Fitting a helical minibinder to a bacterial pyrophosphokinase

A protein surface that mixes oily side chains with polar and charged ones poses a double problem: a binder has to cover the nonpolar groups without leaving the others cut off from both water and partners. This site was such a surface, formed by helices bearing leucines, isoleucines and a tyrosine among lysines, serines and an arginine. It belonged to 2-amino-4-hydroxy-6-hydroxymethyldihydropteridine pyrophosphokinase from a Gammaproteobacteria bacterium.

Target sequence: MNYTPLSQKAFLSIGSNIDAKTNINKVKLILDSYFDVTYSSIIQTSAEGFKGKDFLNLVCFFDTQLSPNELTLLLKKIEKSMGRTISQKGMSDRIIDLDLILYGDLIQNRDGIEVPSSDITKYKFVLEPLVEIAGDYIHPETNKTFTQSLSDLKIKP

Starting minibinder, 64 residues: EESEEEEYLEILKEAQPILSEILEWAKEQGNEELAGRLEGSLANIKAQYEEAKAEMERRREERQ

Folding the sequences together gives this model.
Amino acid sequence: MNYTPLSQKAFLSIGSNIDAKTNINKVKLILDSYFDVTYSSIIQTSAEGFKGKDFLNLVCFFDTQLSPNELTLLLKKIEKSMGRTISQKGMSDRIIDLDLILYGDLIQNRDGIEVPSSDITKYKFVLEPLVEIAGDYIHPETNKTFTQSLSDLKIKP
Amino acid sequence: EESEEEEYLEILKEAQPILSEILEWAKEQGNEELAGRLEGSLANIKAQYEEAKAEMERRREERQ
């Protein structure tokens, strides 16, 4: 098949709990190298309590011609490459999480790709920033906008 | 404010080998358009780093 791949709107969830502000700023610089990205505000979940941990989350979206597989491989490569700047003795797991949470209207839960991610409807730290940057966007499985989904989550008895 | 600028300088420095590694990976995947974009971005980040580094050196000299 000899056609140009169609551009699709991809959404990511971004998280960090190790030097979180620095690592989020670093990954934003890296993502901006590939894509024209729209970012939400950063959500600090650990600041609500006296837990002493910095959990920072945000979401973003961009248009891409990369397939879901190609995009996921790039995200994994970014995560791995960012880990190499941190001492393996200290925190050699992941200092940044990059998750593909939506890809156009694609519905898939295989090969390490879950789109739409169940996190969208489960967690305010994902859904609130989605409402901020794309509140009118329609979730392809629920057929609700992100704004409607957030209202449902807050009203839940 | 100066600690935020020092942090920014470190981010620019640390991003360069990361982008270089991803650039090499993009070439291995045969994605020349992505590789070309990465080359441009890496050059821009190198220039930003040198500018920020020169500013920090100037401030150090002012303290002497």
């Amino acid at each position: 098949m000899n056609y140009t791949p169609l551009s699709q709107k991809a959404f990511l969830s971004i998280g960090s709990n190790i030097d979180a502000k620095t690592n989020i700023n670093k990954v934003k610089l890296i993502l901006d190298s590939y894509f024209d990205v729209t970012y939400s505000s950063i959500i600090q979940t650990s600041a609500e309590g006296f837990k002493g941990k910095d959990f920072l989350n945000l979401v973003c979206f961009f248009d891409t011609q990369l397939s879901p597989n190609e995009l996921t491989l790039l995200l994994k490569k970014i995560e791995k490459s960012m880990g190499r700047t941190i001492s393996q003795k200290g925190m050699s797991d992941r200092i940044i999480d990059l998750d593909l949470i939506l890809y156009g209207d694609l519905i898939q839960n295989r090969d390490g790709i879950e789109v739409p991610s169940s996190d969208i409807t489960k967690y305010k730290f994902v859904l609130e920033p989605l409402v901020e940057i794309a509140g009118d966007y329609i979730h392809p499985e629920t057929n609700k906008t992100f704004t409607q989904s957030l209202s449902d989550l807050k009203i839940k008895p | 404010e100066e600690s935020e600028e020092e942090e920014y300088l470190e981010i620019l420095k640390e991003a360069q080998p990361i982008l270089s590694e991803i650039l090499e990976w993009a070439k291995e995947q045969g994605n020349e358009e992505l590789a070309g974009r990465l080359e441009g971005s890496l050059a821009n980040i190198k220039a930003q780093y040198e500018e920020a580094k020169a500013e920090m050196e100037r401030r150090r000299e002012e303290r002497q």

All structures and binding effects described here were computed, not measured.

The binder's first helix ran from target T22 and K26, across L29 and I30, to the region around K77. Its second helix lay against target S33 and Y34. Each trial made one or two replacements in the best design so far, initially the starting sequence.

Trial 1 combined I11→H and N31→H, and predicted binding deteriorated sharply. In the first helix, binder I11 had rested against target T22 and K26, whereas histidine reached only T22. Binder position 31, in a loop, merely grazed the target before and after. Elsewhere, binder L34 gained contact with target L66, but binder E7 lost its hydrogen bond to target T22, and binder I45 left target L29. The ring may have fitted poorly at position 11, although neither replacement was tested alone. Both were dropped.

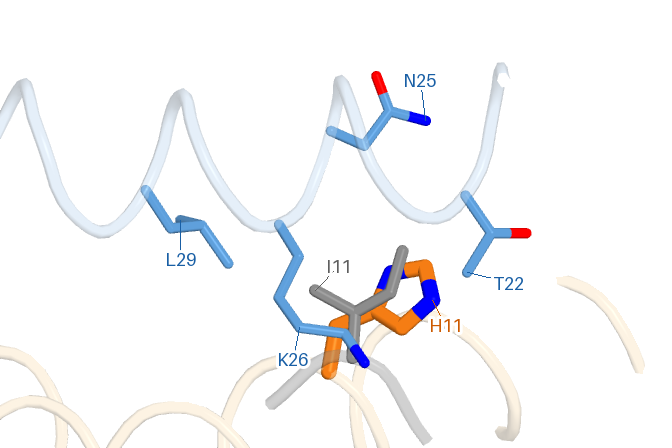
Binder I11→H beside target T22, N25, K26 and L29, with the old side chain in gray, the new one in orange and target residues in blue. Here and below, any dashes link polar atoms that lie close in one sampled model; a bond that most other predictions lack is treated as absent in the text.

In trial 2, E21→G in the binder weakened predicted binding. This first-helix glutamate had lain against target K77, formed salt bridges with K77 and R84, and hydrogen-bonded to S81. Glycine kept only a faint touch on K77. Removing the whole side chain probably cost surface coverage, and glycine also tends to destabilize helices. E21 stayed.

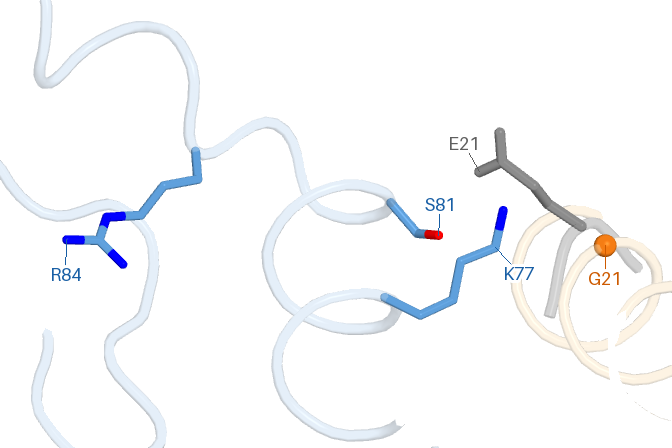
Binder E21→G with target K77, S81 and R84.

With Q48→L made in trial 3, the binder was expected to bind about equally well. Neither side chain made lasting contact with the target from this second-helix position, so the added hydrophobic surface apparently had nothing to cover. The replacement was not kept.

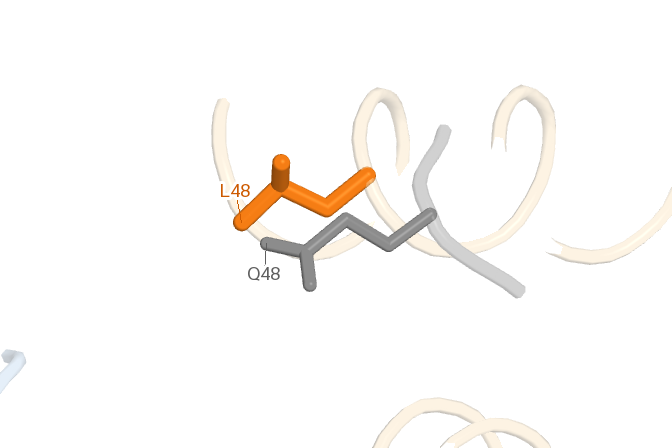
Binder Q48→L, with no target residue near enough to be drawn.

Trial 4 introduced S41→Q, and predicted affinity fell steeply. Binder S41, in the second helix, sat against target S33 and hydrogen-bonded to its backbone. Glutamine did the same, so the contacts did not explain the loss. One possibility was that a longer side chain was hard to accommodate so near the target's backbone. Serine remained.

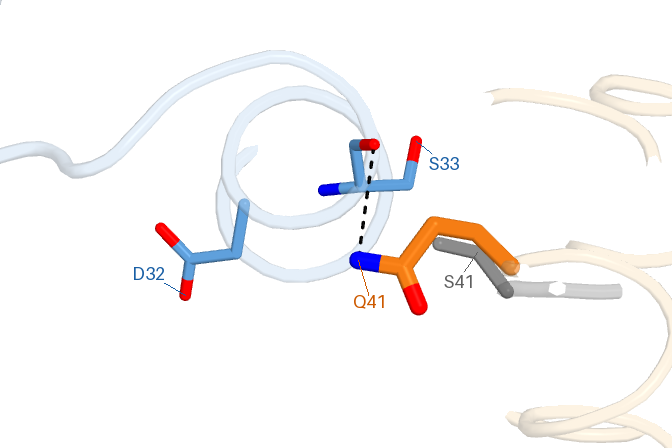
Binder S41→Q with target D32 and S33.

Trial 5 paired A15→V with N44→K, and predicted binding improved over the best design so far. In the first helix, binder A15 had only brushed target L29, while the larger valine packed against both K26 and L29. Binder position 44, in the second helix, had no steady partner in either form, and binder I45 lost contact with target L29. Better filling of the space beside the leucine and the lysine's hydrocarbon stem was a plausible explanation, but a contribution from K44 could not be excluded. Both replacements were carried forward.

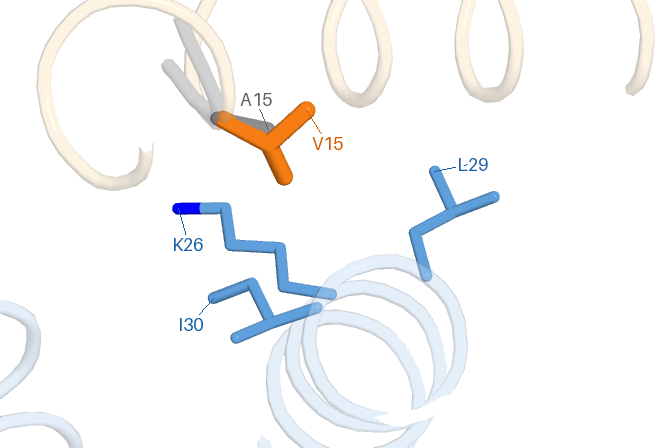
Binder A15→V with target K26, L29 and I30.

In trial 6, E14→D in the binder left predicted binding essentially as it was. Aspartate is one methylene shorter than glutamate, yet from this first-helix position it preserved the packing and the salt bridge with target K26. The flexible lysine could presumably meet either acid. E14 was retained.

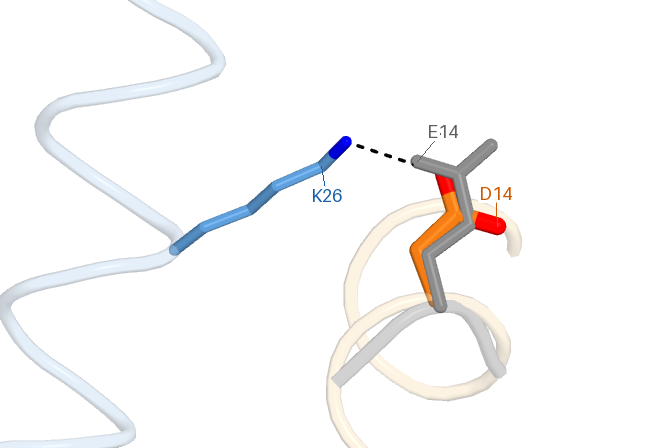
Binder E14→D with target K26.

Once R37→E was made in trial 7, the binder was expected to bind better. From the second helix, arginine had hydrogen-bonded to the backbone of target Y34. Glutamate instead bonded to the tyrosine's side chain and nestled against it. The first helix also gained contacts, binder Y8 with target L29 and binder I11 with target N25 and L29. A carboxylate is a good acceptor for a tyrosine hydroxyl, and this pairing may have helped both helices settle. E37 joined the best design so far.

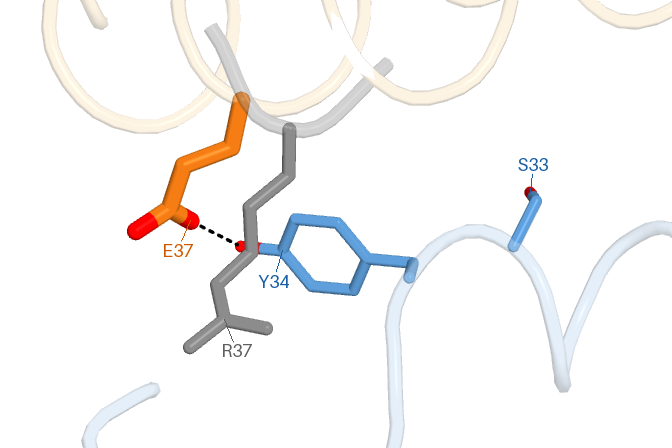
Binder R37→E with target S33 and Y34.

Trial 8 tested Y8→R, and predicted affinity stayed about level. The first-helix tyrosine had leaned on target L29, whereas arginine found no stable partner. Meanwhile, binder K44 gained a hydrogen bond to the backbone of target S33. Either these changes offset each other or the tyrosine's contact was worth little. Y8 stayed.

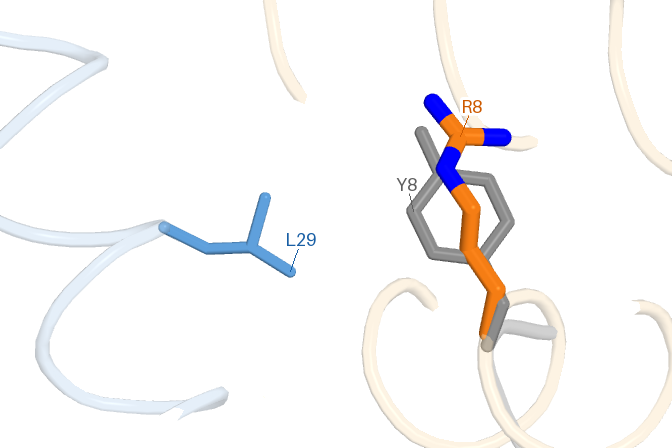
Binder Y8→R with target L29.

Trial 9 brought V15→W together with I18→L, and predicted binding deteriorated greatly. Both positions lay in the first helix, where binder V15 had covered target K26, L29 and I30, and binder I18 had covered target I30, S81, M82 and T85. The variant could not be placed reliably on the target, so its contacts were unknown. Tryptophan may have been too bulky for the space valine filled, though leucine's different branching could also have mattered. Neither replacement was kept.

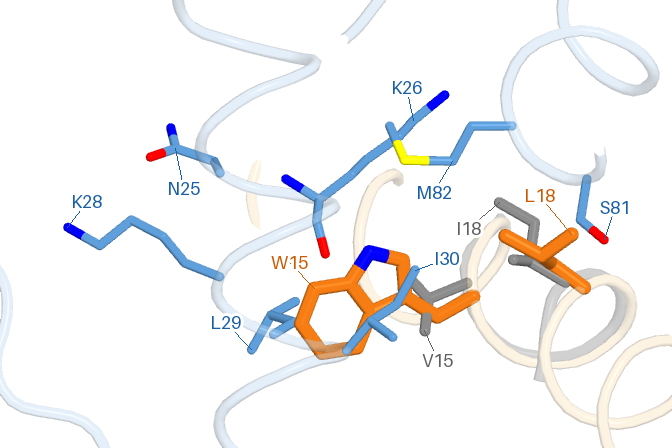
Binder V15→W and I18→L, laid onto the earlier design's pose, with target residues including K26, L29, I30, S81 and M82.

In trial 10, I11→E in the binder strengthened predicted binding. Isoleucine had touched target T22, N25, K26 and L29. Glutamate lay against only N25 and K26 but added a hydrogen bond to N25. Binder L38 regained contact with target Y34, and target L29 gained binder I45 while losing binder Y8. An acid probably suited the neighboring amide and positive lysine. The histidine variant of trial 1, which carried a second replacement and a different background, had made no such bond. E11 was carried forward.

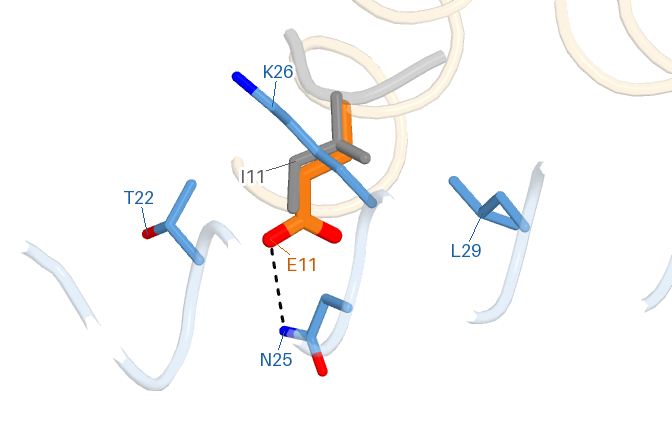
Binder I11→E with target T22, N25, K26 and L29.

With S41→E made in trial 11, the binder was expected to bind far worse. Glutamate still touched target S33 but lost the hydrogen bond to its backbone. Binder I22, L38 and I45 also lost contact with target K77, Y34 and L29, respectively. Unlike a hydroxyl, a carboxylate cannot donate a hydrogen bond to a backbone carbonyl. However, glutamine had kept the bond and still fared badly, so size was the likelier shared problem. The replacement was discarded.

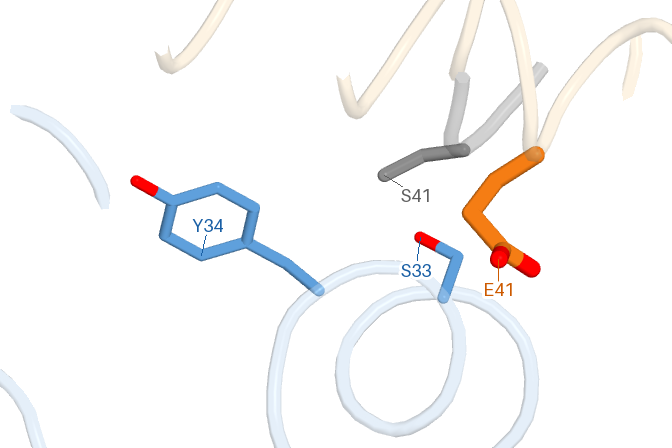
Binder S41→E with target S33 and Y34.

Trial 12 tested S41→T, and predicted affinity dropped sharply. Threonine preserved both the packing on target S33 and the backbone hydrogen bond, but binder E21 lost its bond to target S81, and binder I45 parted from target L29. Since threonine adds just a methyl group, the result suggested a fit so close that even a little bulk shifted the rest of the interface. S41 stayed.

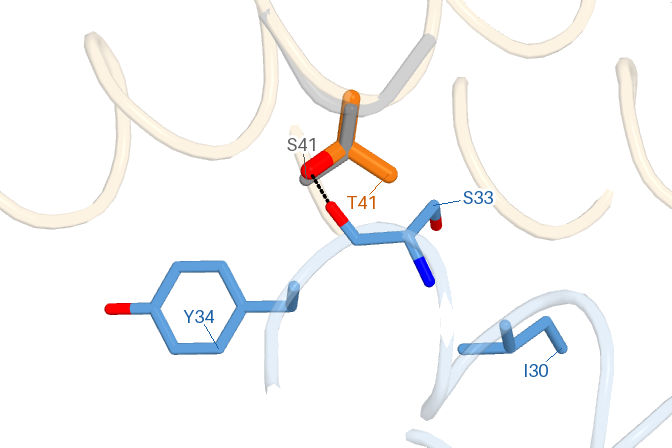
Binder S41→T with target I30, S33 and Y34.

After L12→E in trial 13, predicted binding deteriorated relative to the best design so far. Both side chains reached from the first helix to target L29, but a charged group was probably a poorer neighbor for that leucine. Binder Y8 and E11 picked up contacts with target L29 and T22, respectively, while binder E21 lost its hydrogen bond to target S81 and binder L38 left target Y34. L12 was retained.

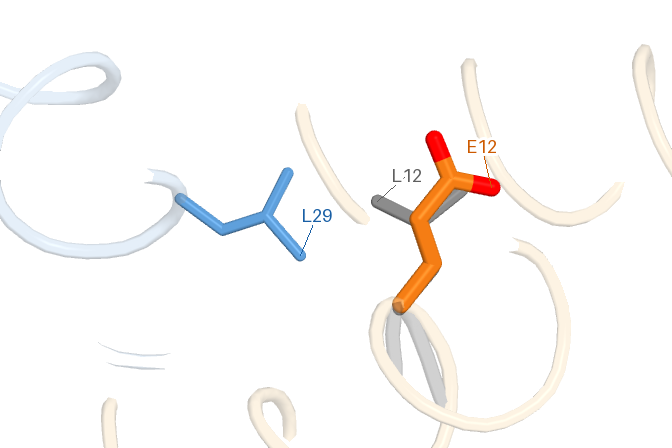
Binder L12→E with target L29.

In trial 14, E21→Q in the binder left predicted binding about the same. Glutamine remained against target S81 but gave up the hydrogen bond to it, the packing on K77, and the salt bridges with K77 and R84. Those attractive-looking interactions apparently added little net benefit, as often happens when water competes for charged groups. The earlier glycine penalty therefore seemed more likely to reflect lost bulk or helix stability than lost charge. E21 stayed.

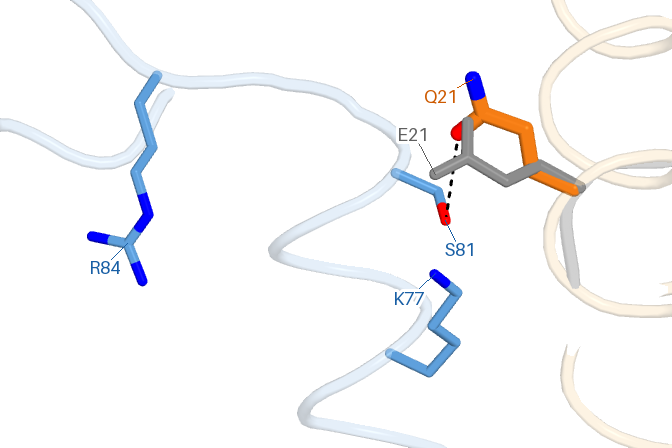
Binder E21→Q with target K77, S81 and R84.

With E7→M made in trial 15, the binder was expected to bind about as well as before. By this stage binder E7, early in the first helix, had no persistent target contact, and methionine only skimmed target T22. The position seemed too peripheral to matter much, and E7 was kept.

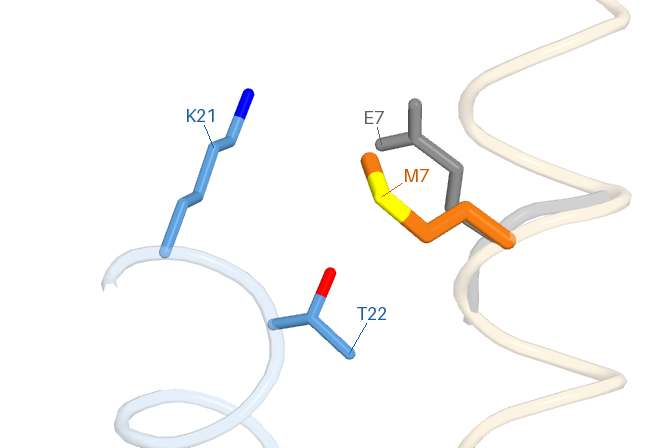
Binder E7→M with target K21 and T22.

Trial 16 introduced I22→V, and predicted affinity was roughly flat. From the first helix, binder I22 had touched target K77, I78 and S81. Valine held on to K77 and I78 but no longer reached S81, which also lost its hydrogen bond with binder E21. The smaller branched side chain apparently supplied enough packing, but it offered no gain and was not adopted.

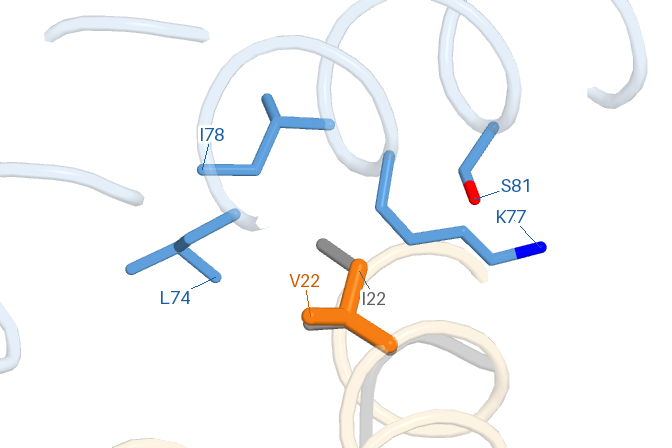
Binder I22→V with target L74, K77, I78 and S81.

The best design overall came from trial 10 and carried I11→E, A15→V, R37→E and N44→K. Its interface was modelled with confidence, and it was predicted to bind far better than the starting design.

Final sequence: EESEEEEYLEELKEVQPILSEILEWAKEQGNEELAGELEGSLAKIKAQYEEAKAEMERRREERQ

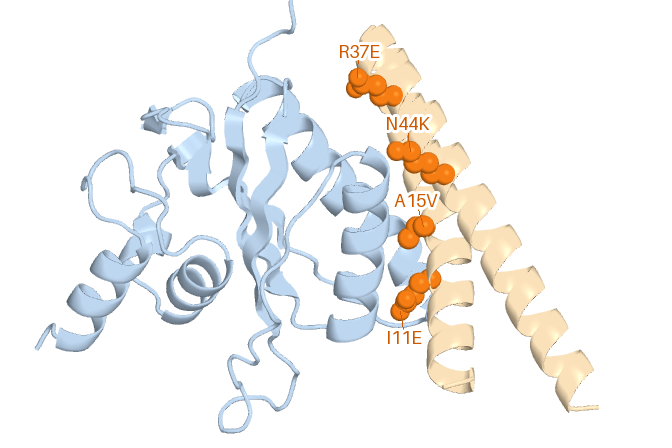
The final complex, with the target in pale blue, the binder in pale orange and the side chains that differ from the start as orange spheres.

For this target, the predictions favored a nonpolar first-helix face, with binder L12, V15, I18 and L19 covering the patch around target L29 and I30, and isoleucine or valine at binder position 22 meeting target K77 and I78. Binder W25 lay over target L73, L74 and K77, binder L34 and L38 met target Y34, and binder I45 met target L29 and S33, although these binder residues, like L19, were never varied.

Around that core, the predictions favored glutamate at binder positions 11 and 37, hydrogen-bonding to target N25 and Y34. They accepted either acid at binder position 14, opposite target K26, and glutamate or glutamine at 21. Binder position 41 was the most demanding, with serine strongly preferred against target S33 over every larger residue tried. The predictions also argued against an acid at binder position 12, glycine at 21, and two pairs whose members were not separated: histidines at 11 and 31, and tryptophan at 15 with leucine at 18.